# A nanobody against Staphylococcus haemolyticus dihydrofolate reductase

An arginine in a loop of Staphylococcus haemolyticus dihydrofolate reductase offers a binder both a positive charge and a long flank to lie against. The starting nanobody meets it with an aspartate and several tryptophans.

Target sequence: MWSFLKISLIVAMDKKRVIGKDNDIPWRISSDWEYVKNTTKGHAIILGRKNLQSIGRALPDRRNIILTRDKNFNFKDCEIAHSIEAAFKLCENEEEVFIFGGEQIYVMFLPYVEKMYVTKIHHEFEGDTFFPVVNFDDWKEVSVEKGIKDEKNPYDYYFHIYERIR

Starting nanobody: QVQLVESGGGMVQPGGSLRLSCAASGFTFSEYRMSWVRRAPGKGPEWVSDIWKDGSETWYADSVKGRFTISRDNAKNTLYLQMNSLKPEDTALYYCARTYPFLWGEIDHWGQGTQVTVSS

Modelled complex:
């Protein structure tokens, strides 16, 4: 019984691991959104019901798998899973799936994640949701690239890629 | 059910000022960041300015920094754009826009626009 499914995670966070405020992202970095779109295009994403409802639509050009305990939840252009196992079963024929957030989804799926795409923003924002603490001794940085700073991206930020080593 | 209605456009000479308003209804205005976007004749949409949900943060395109001021009154469900030192290149149809949460730059609703014409 072989699985070729790669379980990846994608997130942007500030210096204090803030990932959100008021059910939204408290920074403007258009290049990060383009990076996220391009990286996940054509792949499945797993996200929580609360985040989907805040966005208000499925993300186009990819499978949207919503993890929720609500057995009555439905949403246009989304597939619904009620457990981690059910979410992975929906992805059994995928090459790669991206854990897309929010906070509880990151916490639940992090033990299974093999690769992390992390945008680190060198700024401190007010926030009410956070990425979980990670022991980076368990991860190898395989790439880092400085993002372009301009009017649509007014912060210093870096695209990091980590792979699990233990 | 989401409605965004812009007003306050008009004709003005270079160096003049205008204040645009956008009346919002059909959603909880204070929970959304808002944008102004403009479309000059024969051109695609150009981002002008964004404002955070409570007005505490604002962002501007370089072409309007120091001349335009975005603001909002959440008690009145109204977005504003104060435009000073207007130039002919500011001539455009100005739209009030609501963007998808999390998806910066992705507009989910906009109004019908208000025309600003700057000419001598």
């Amino acid at each position: 019984m072989w699985s070729f499914l790669k379980i990846s995670l994608i997130v942007a966070m500030d210096k204090k691991r803030v990932i959100g405020k008021d059910n939204d992202i408290p920074w403007r970095i258009s290049s990060d959104w383009e990076y996220v779109k391009n990286t996940t295009k054509g792949h499945a994403i797993i996200l929580g019901r609360k985040n989907l409802q805040s966005i208000g639509r499925a993300l186009p050009d990819r499978r949207n798998i919503i993890l929720t305990r609500d057995k009555n939840f439905n949403f246009k252009d989304c597939e619904i899973a009620h457990s981690i196992e059910a979410a992975f079963k929906l992805c059994e024929n995928e090459e790669e799936v991206f854990i897309f957030g929010g906070e509880q989804i990151y916490v639940m799926f992090l033990p299974y994640v093999e690769k992390m795409y992390v945008t680190k923003i060198h700024h401190e924002f007010e926030g009410d949701t956070f990425f979980p603490v990670v022991n980076f001794d368990d991860w190898k940085e395989v790439s880092v690239e400085k993002g372009i700073k301009d009017e649509k991206n007014p912060y210093d930020y870096y695209f990091h890629i980590y792979e699990r080593i233990r | 059910q989401v409605q965004l209605v812009e007003s306050g456009g008009g004709m003005v000479q270079p160096g003049g000022s205008l204040r645009l308003s956008c009346a919002a209804s059909g959603f909880t205005f204070s929970e959304y960041r808002m944008s102004w976007v403009r479309r000059a004749p024969g051109k695609g949409p150009e981002w002008v300015s964004d404002i955070w949900k409570d007005g505490s943060e604002t962002w501007y395109a370089d072409s309007v920094k120091g001349r335009f001021t975005i603001s909002r009154d959440n008690a009145k469900n109204t977005l504003y754009l104060q435009m000073n030192s207007l130039k002919p290149e500011d001539t455009a149809l100005y739209y009030c826009a609501r963007t998808y949460p999390f998806l910066w730059g992705e507009i989910d609703h906009w109004g019908q626009g208000t025309q600003v014409t700057v000419s001598s």

That arginine is target R28. Nearby, the nanobody's CDR1 and CDR2 address target K21 to P26, while CDR3 reaches target W33, K37, S54, I55 and R57. Numbering is sequential along each chain and follows no antibody scheme, and all substitutions are in the binder. Every structure and binding change described here is computed rather than measured.

## Candidate 1: K53→N, W59→I and Y100→E

In the computational screen, K53→N, W59→I and Y100→E together are predicted to weaken binding greatly. In the starting design, binder K53 forms a salt bridge with target D24, while binder W59 and Y100 lie against target R28 and R57, respectively. Aromatic faces suit arginine, so losing the rings and the salt bridge is plausibly costly. The variant has no dependable pose, and the individual effects cannot be separated.

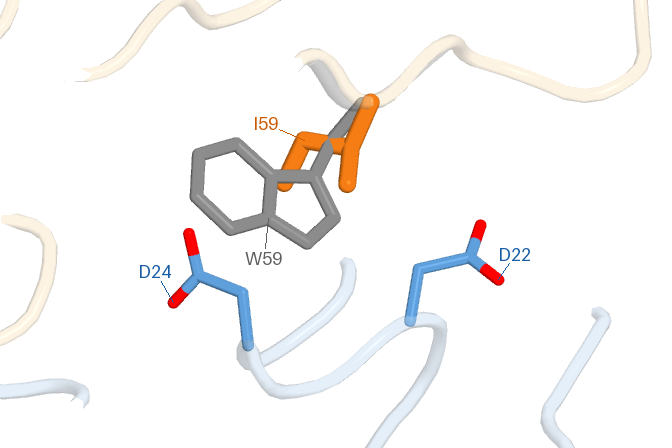
W59→I near target D22 and D24, with the old binder laid onto the new pose, the old side chain gray, the new one orange and target residues blue. Only one of the repeated predictions is pictured each time, with dashes for its possible hydrogen bonds; some don't hold up in repeat predictions, and the text doesn't count them.

## Candidate 2: R33→W and W52→Y

The variant with R33→W and W52→Y behaves in the model as a severely compromised binder. Binder R33 originally pairs with target D24, and binder W52 covers target K21, D24, I25 and P26. The replacements cannot be placed reliably, so contacts leave the cause open.

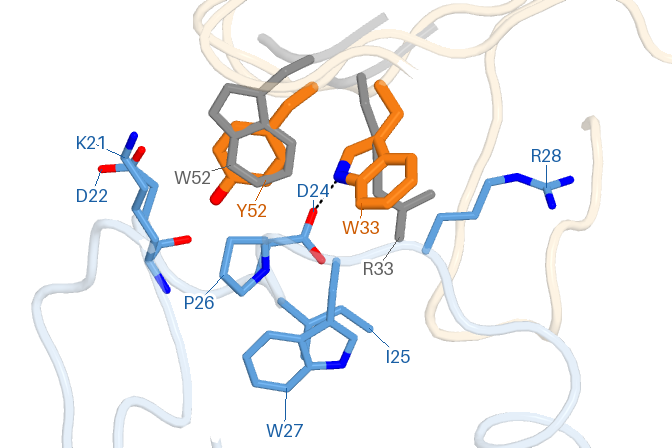
W52→Y and R33→W beside target K21, D22 and D24 through R28.

## Candidate 3: W52→H, L103→W and E106→D

As a result of W52→H, L103→W and E106→D, much predicted affinity is lost. Binder L103 originally nestles against target W33, I55 and L59, and binder E106 forms salt bridges with target K37 and R57. No convincing pose emerges. Tryptophan may crowd the leucine's niche, aspartate may fall short of its partners, or histidine may cover too little of the target loop.

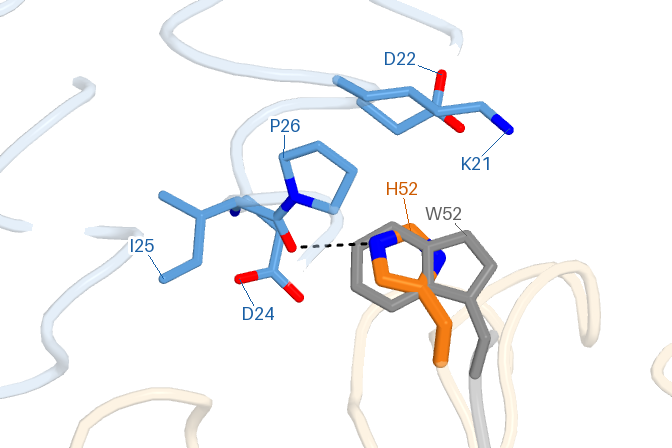
W52→H beside target K21, D22, D24, I25 and P26.

## Candidate 4: W52→Y and W104→P

The pair W52→Y and W104→P is predicted to strengthen binding, and both are carried forward. Binder Y52 preserves the tryptophan's packing and adds a hydrogen bond to the backbone of target K21. In CDR3, P104 rests against target I25 and W33 but gives up the hydrogen bonds to the backbone of target I25 and W27.

Binder R33 takes over those bonds, which may make the proline affordable. Binder D54 also gains a salt bridge with target K21, while binder K53 loses its own with target D24. Neither substitution can be credited alone.

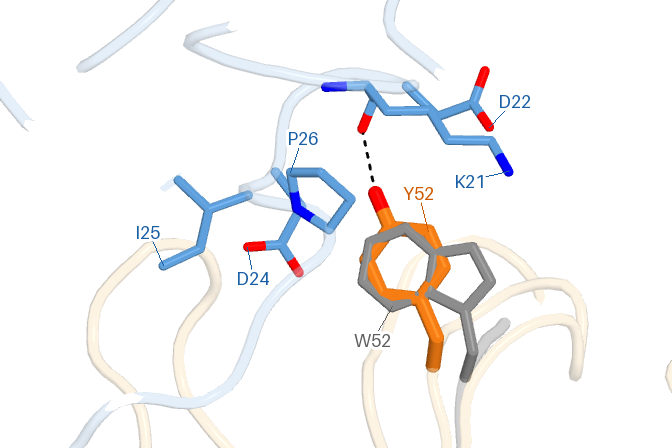
W52→Y with target K21, D22, D24, I25 and P26.

## Candidate 5: R33→W

Variant R33→W is modelled as a poorer binder than the best design so far. The CDR1 tryptophan spreads over target P26, W27 and R28 and keeps a hydrogen bond to the I25 backbone. However, the salt bridge to target D24 disappears, and target R28 loses both its salt bridge with binder D50 and its contact with binder W47. In this setting, the new packing apparently fails to repay those losses.

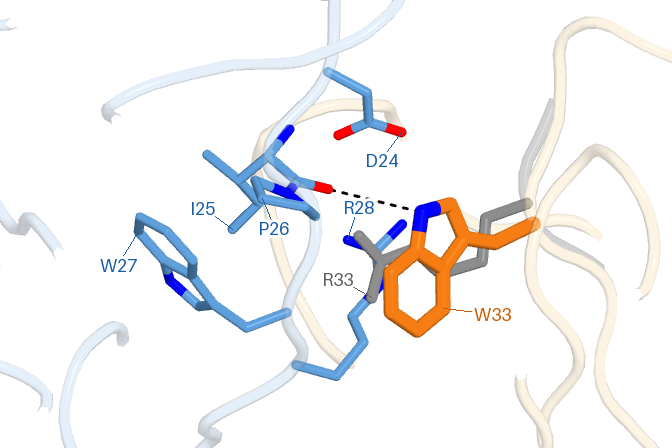
R33→W beside target D24 through R28.

## Candidate 6: K53→L, G105→K and E106→M

With K53→L, G105→K and E106→M, computed affinity falls sharply, and the binding geometry becomes uncertain. Leucine cannot reproduce the lysine's hydrogen bond to the backbone of target D22, nor can methionine pair with target K37 and R57. Binder G105 only grazes target R28, but a lysine there could introduce repulsion.

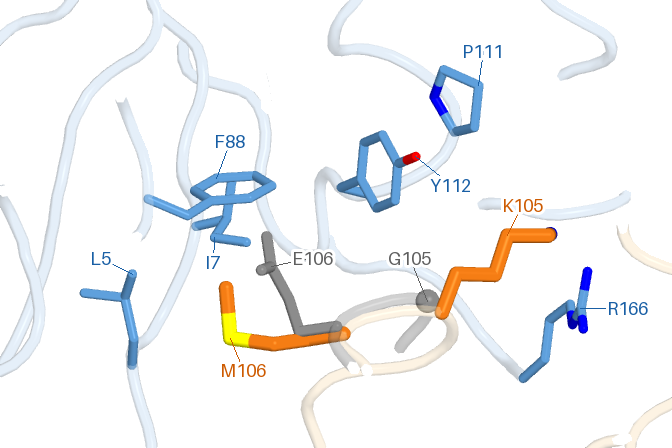
E106→M and G105→K, with the old binder laid onto the new pose and target L5, I7, F88, P111, Y112 and R166 drawn.

## Candidate 7: T99→Q

The screen predicts that T99→Q strengthens binding, and it joins Y52 and P104 in the best design so far. Neither residue at this CDR3 position touches the target consistently. Elsewhere, contacts are only lost, including the hydrogen bond from binder R33 to the backbone of target I25, so the contacts do not explain the gain.

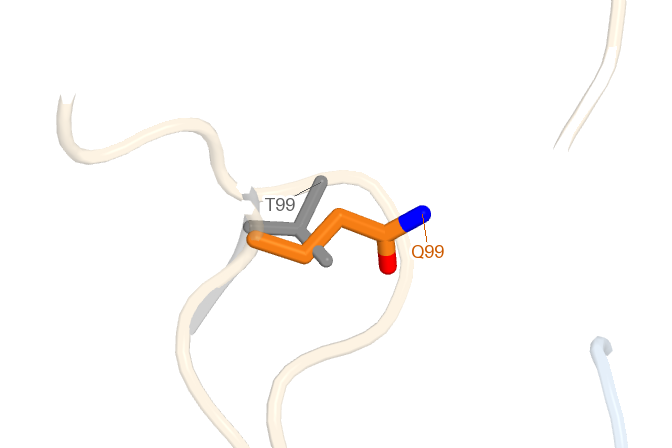
T99→Q, with no target residue close enough to be drawn.

## Candidate 8: P104→Y

Variant P104→Y behaves as a weaker binder in the prediction. Tyrosine retains the proline's contacts with target I25 and W33, reaches R28 and hydrogen-bonds to W27. Meanwhile, binder E106 loses its salt bridge with target R57, which instead bonds to binder Y100. That exchange may outweigh the added contacts.

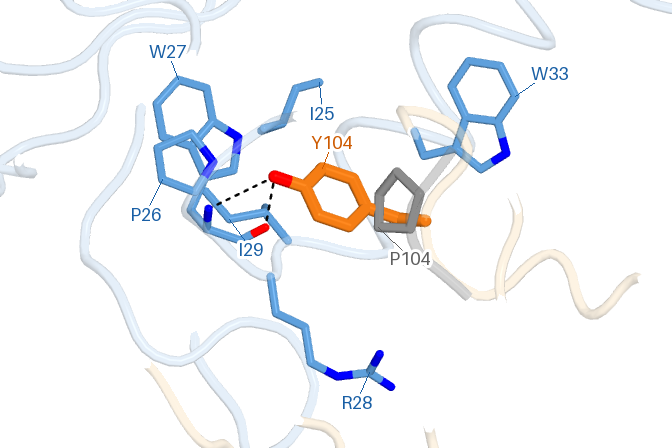
P104→Y among target I25 through I29 and W33.

## Candidate 9: R33→W, Y52→R and F102→M

As a result of R33→W, Y52→R and F102→M, predicted affinity drops steeply. Binder W33 trades the salt bridge with target D24 for a hydrogen bond and wider packing. Binder R52 pairs with target D22 but sits near the like charge of target K21, and binder M102 loses the phenylalanine's contacts with target N23 and I25. Repulsion and reduced CDR3 packing are both plausible contributors.

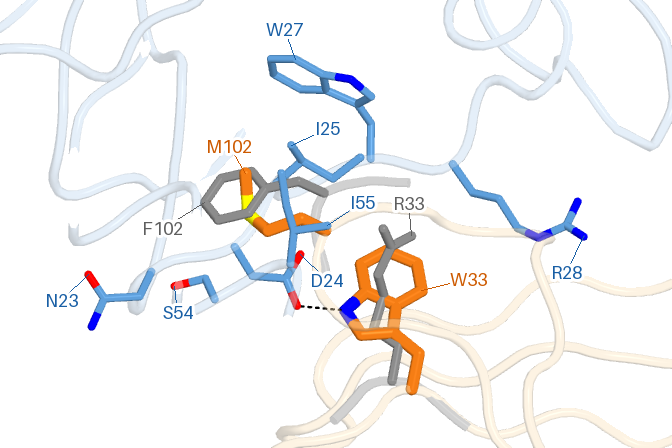
F102→M and R33→W with target N23, D24, I25, W27, R28, S54 and I55.

## Candidate 10: Y100→D and E106→T

Together, Y100→D and E106→T are predicted to weaken binding greatly. They remove the ring that leans on target R57 and the glutamate that engages target W33, K37 and R57. The new aspartate apparently cannot stand in for the lost charge, although no trustworthy pose shows why.

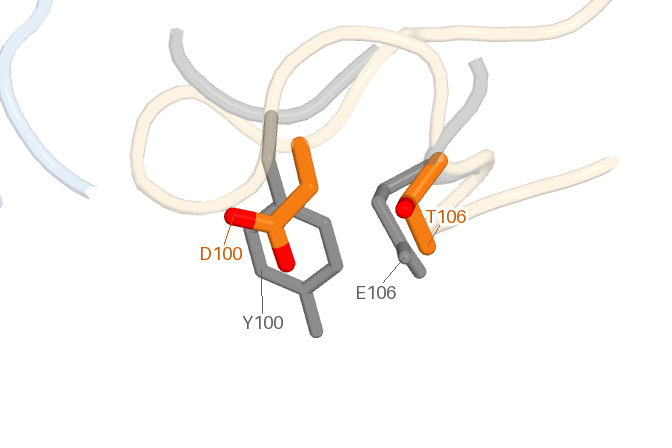
E106→T and Y100→D, with the old binder laid onto the new pose and no target residue near enough to draw.

## Candidate 11: R33→W, F102→R and P104→Q

The variant with R33→W, F102→R and P104→Q is modelled as roughly equivalent to the best design so far and is not carried forward. Binder R102 keeps much of the phenylalanine's packing and hydrogen-bonds to target N51 and S54. Binder Q104 bonds to target W27, D32 and the I29 backbone.

With binder W33 against it, target R28 again parts from binder D50, but now hydrogen-bonds to binder Q99. The gains seem to balance the lost salt bridges.

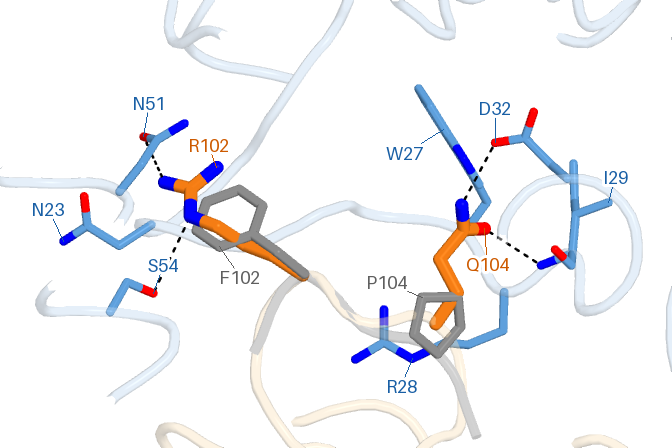
F102→R and P104→Q with target N23, W27, R28, I29, D32, N51 and S54.

## Candidate 12: E31→D, R33→W and P104→Q

As a result of E31→D, R33→W and P104→Q, predicted affinity is gained, and all three are carried forward. Binder D31, like the glutamate before it, makes no lasting target contact. Binder W33 leaves target D24 to cover P26, W27 and R28 and bond to the I25 backbone. Binder Q104 extends the proline's packing to target R28 and I29 and adds hydrogen bonds to D32 and the I29 backbone.

R33→W alone is unfavorable in candidate 5. Here Q104 is present, and binder Q99 offers target R28 a partner in place of binder D50, so the tryptophan's value may depend on its neighbors. No variant isolates the source of the gain.

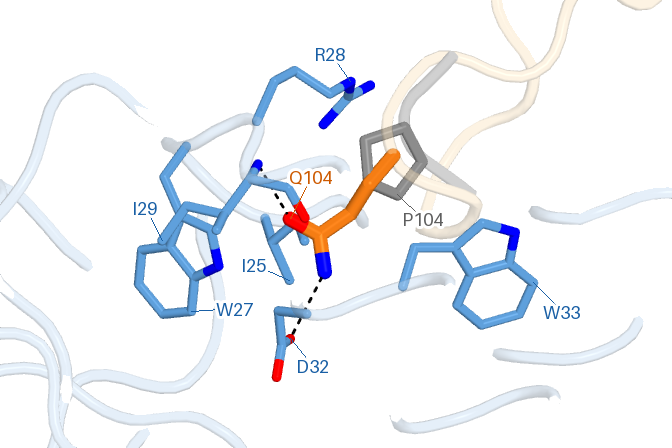
P104→Q among target I25, W27, R28, I29, D32 and W33.

## Candidate 13: Y52→R, P101→G and Q104→R

In the screen, Y52→R, P101→G and Q104→R are predicted to weaken binding severely, leaving no well-defined pose. In the best design so far, binder Y52 bonds to target D22, binder P101 touches target D24 and S54, and binder Q104 lies against target R28. Glycine may loosen CDR3, and an arginine at 104 could be repelled by that same R28.

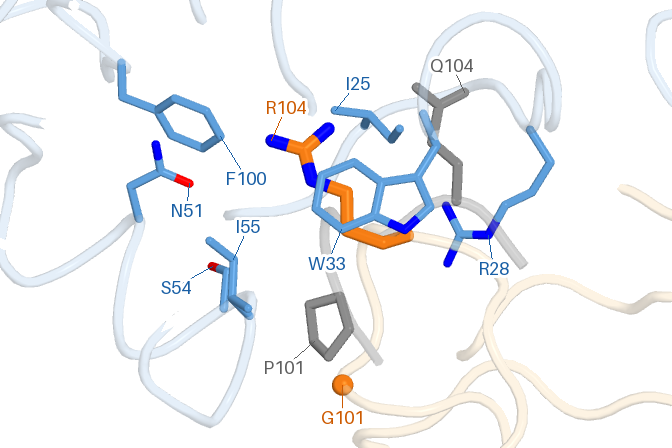
Q104→R and P101→G with target I25, R28, W33, N51, S54, I55 and F100.

## Candidate 14: Q99→E and F102→N

The variant with Q99→E and F102→N behaves computationally as a much poorer binder. Binder E99 turns a hydrogen bond with target R28 into a salt bridge. Binder N102 bonds to target S54 and the backbone of N23 and I25, but loses the ring's packing against N23, I25 and N51. Binder Q104 also stops packing against target R28 and I29. Polar groups must shed water to bind, so the new bonds may be poor compensation for lost packing.

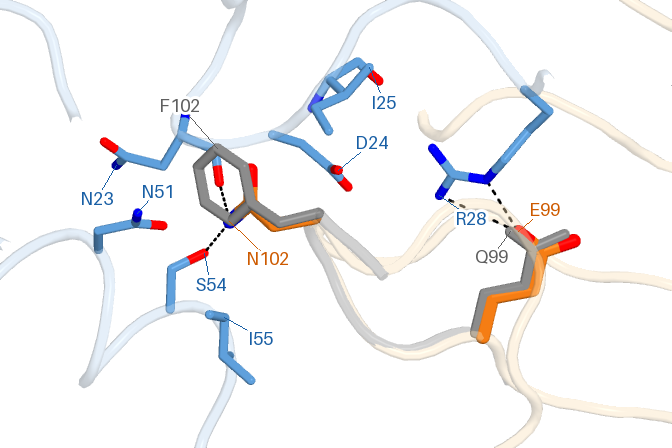
F102→N and Q99→E with target N23, D24, I25, R28, N51, S54 and I55.

## Candidate 15: P101→H

With P101→H, modelled affinity is lost. Histidine keeps the contacts with target D24 and S54 and adds hydrogen bonding to S54, while binder Y52 loses its bond to target D22. That loss may matter, as may the removal of a proline that could hold CDR3 in shape.

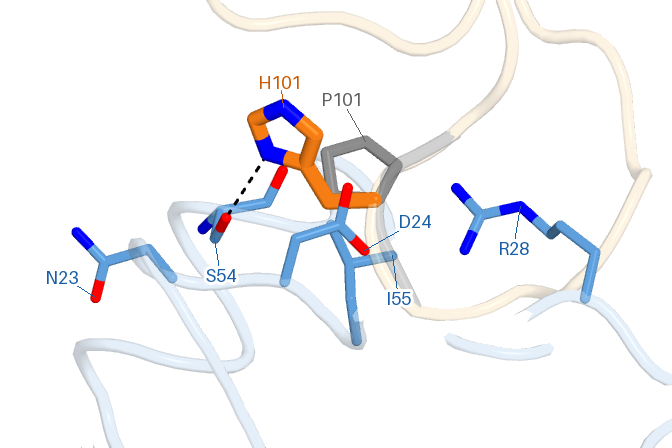
P101→H beside target N23, D24, R28, S54 and I55.

## Candidate 16: E106→W

The single substitution E106→W is predicted to weaken binding greatly. The glutamate hydrogen-bonds to target W33 and pairs with target K37 and R57, whereas the tryptophan variant cannot be docked with any certainty. A bulky neutral ring probably suits this positive patch poorly, consistent with the large predicted losses in every other candidate that replaces E106.

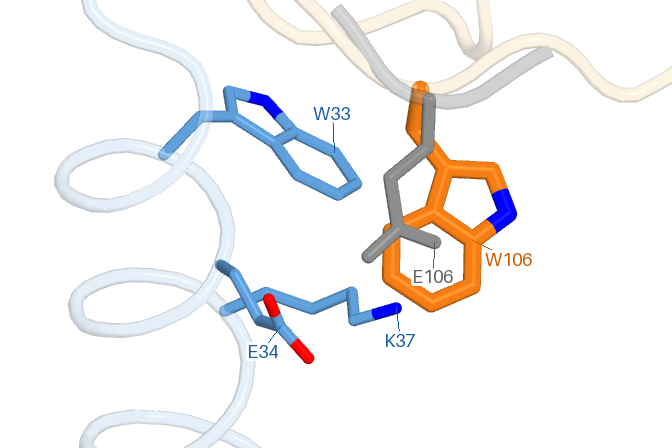
E106→W near target W33, E34 and K37, with the old binder laid onto the new pose.

## Candidate 17: W33→Y, P101→G and F102→K

The variant with W33→Y, P101→G and F102→K is modelled as a badly compromised binder. It shrinks the ring over target P26 to R28, frees the CDR3 backbone, and puts a charge where phenylalanine meets target I25 and I55. Any of these could contribute, and the pose is too uncertain to distinguish them.

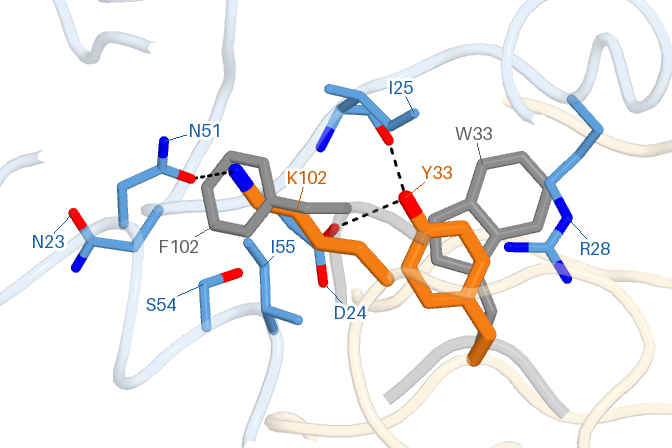
F102→K and W33→Y with target N23, D24, I25, R28, N51, S54 and I55.

## Candidate 18: Q104→E

As a result of Q104→E, a large share of predicted affinity is lost, along with any reliable pose. The glutamine bonds to target D32 and the I29 backbone. Glutamate has nearly the same shape, but its charged side chain cannot donate hydrogen bonds and would face the negative D32, a likely cause of the loss.

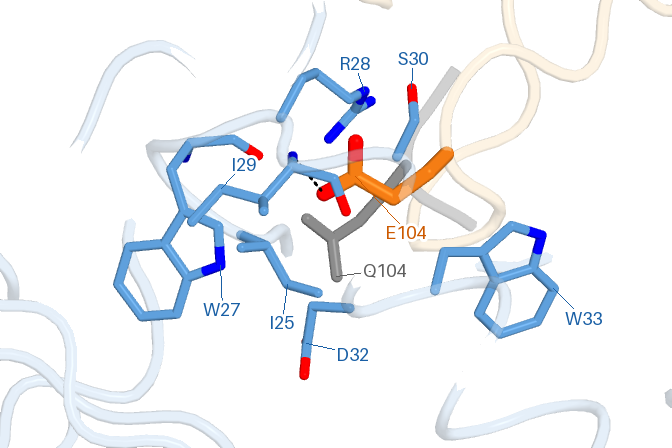
Q104→E among target I25, W27, R28, I29, S30, D32 and W33.

## What the target wants from a binder

The best design overall is candidate 12, which is predicted to bind far better than the start. Its net substitutions are E31→D, R33→W, W52→Y, T99→Q and W104→Q.

Final nanobody: QVQLVESGGGMVQPGGSLRLSCAASGFTFSDYWMSWVRRAPGKGPEWVSDIYKDGSETWYADSVKGRFTISRDNAKNTLYLQMNSLKPEDTALYYCARQYPFLQGEIDHWGQGTQVTVSS

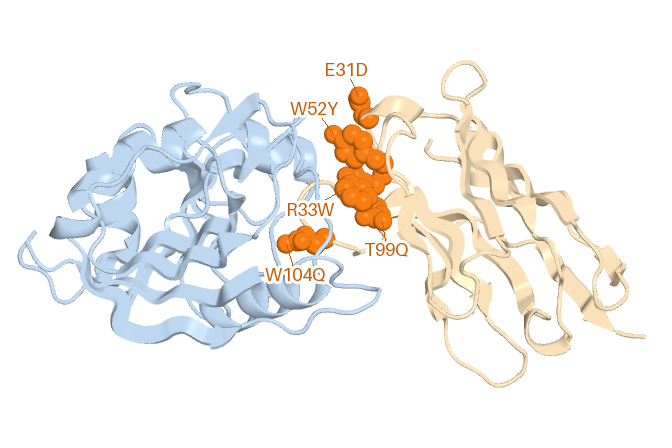
The final complex, with the target pale blue, the binder pale orange and side chains that differ from the start as orange spheres.

The predictions favor an interface carried largely by CDR3. Single substitutions give the clearest support for glutamate at binder 106, facing target K37 and R57, neutral glutamine at 104, facing target D32 and the I29 backbone, and proline at 101. Binder F102 and L103 supply hydrophobic packing around target I55, although they are varied only in combinations, and arginine at 102 appears tolerable in one.

Along the target loop, the favored design places binder W33 over target P26 to R28, accompanied by binder Q99 and Q104. Binder Y52 and K53 provide hydrogen bonding and positive charge for acidic target D22 and D24.

The predictions disfavor replacing binder E106, placing an acid at 104, or adding the tryptophan at 33 on its own. They also caution against trading packing, backbone rigidity or a salt bridge simply for extra hydrogen bonds.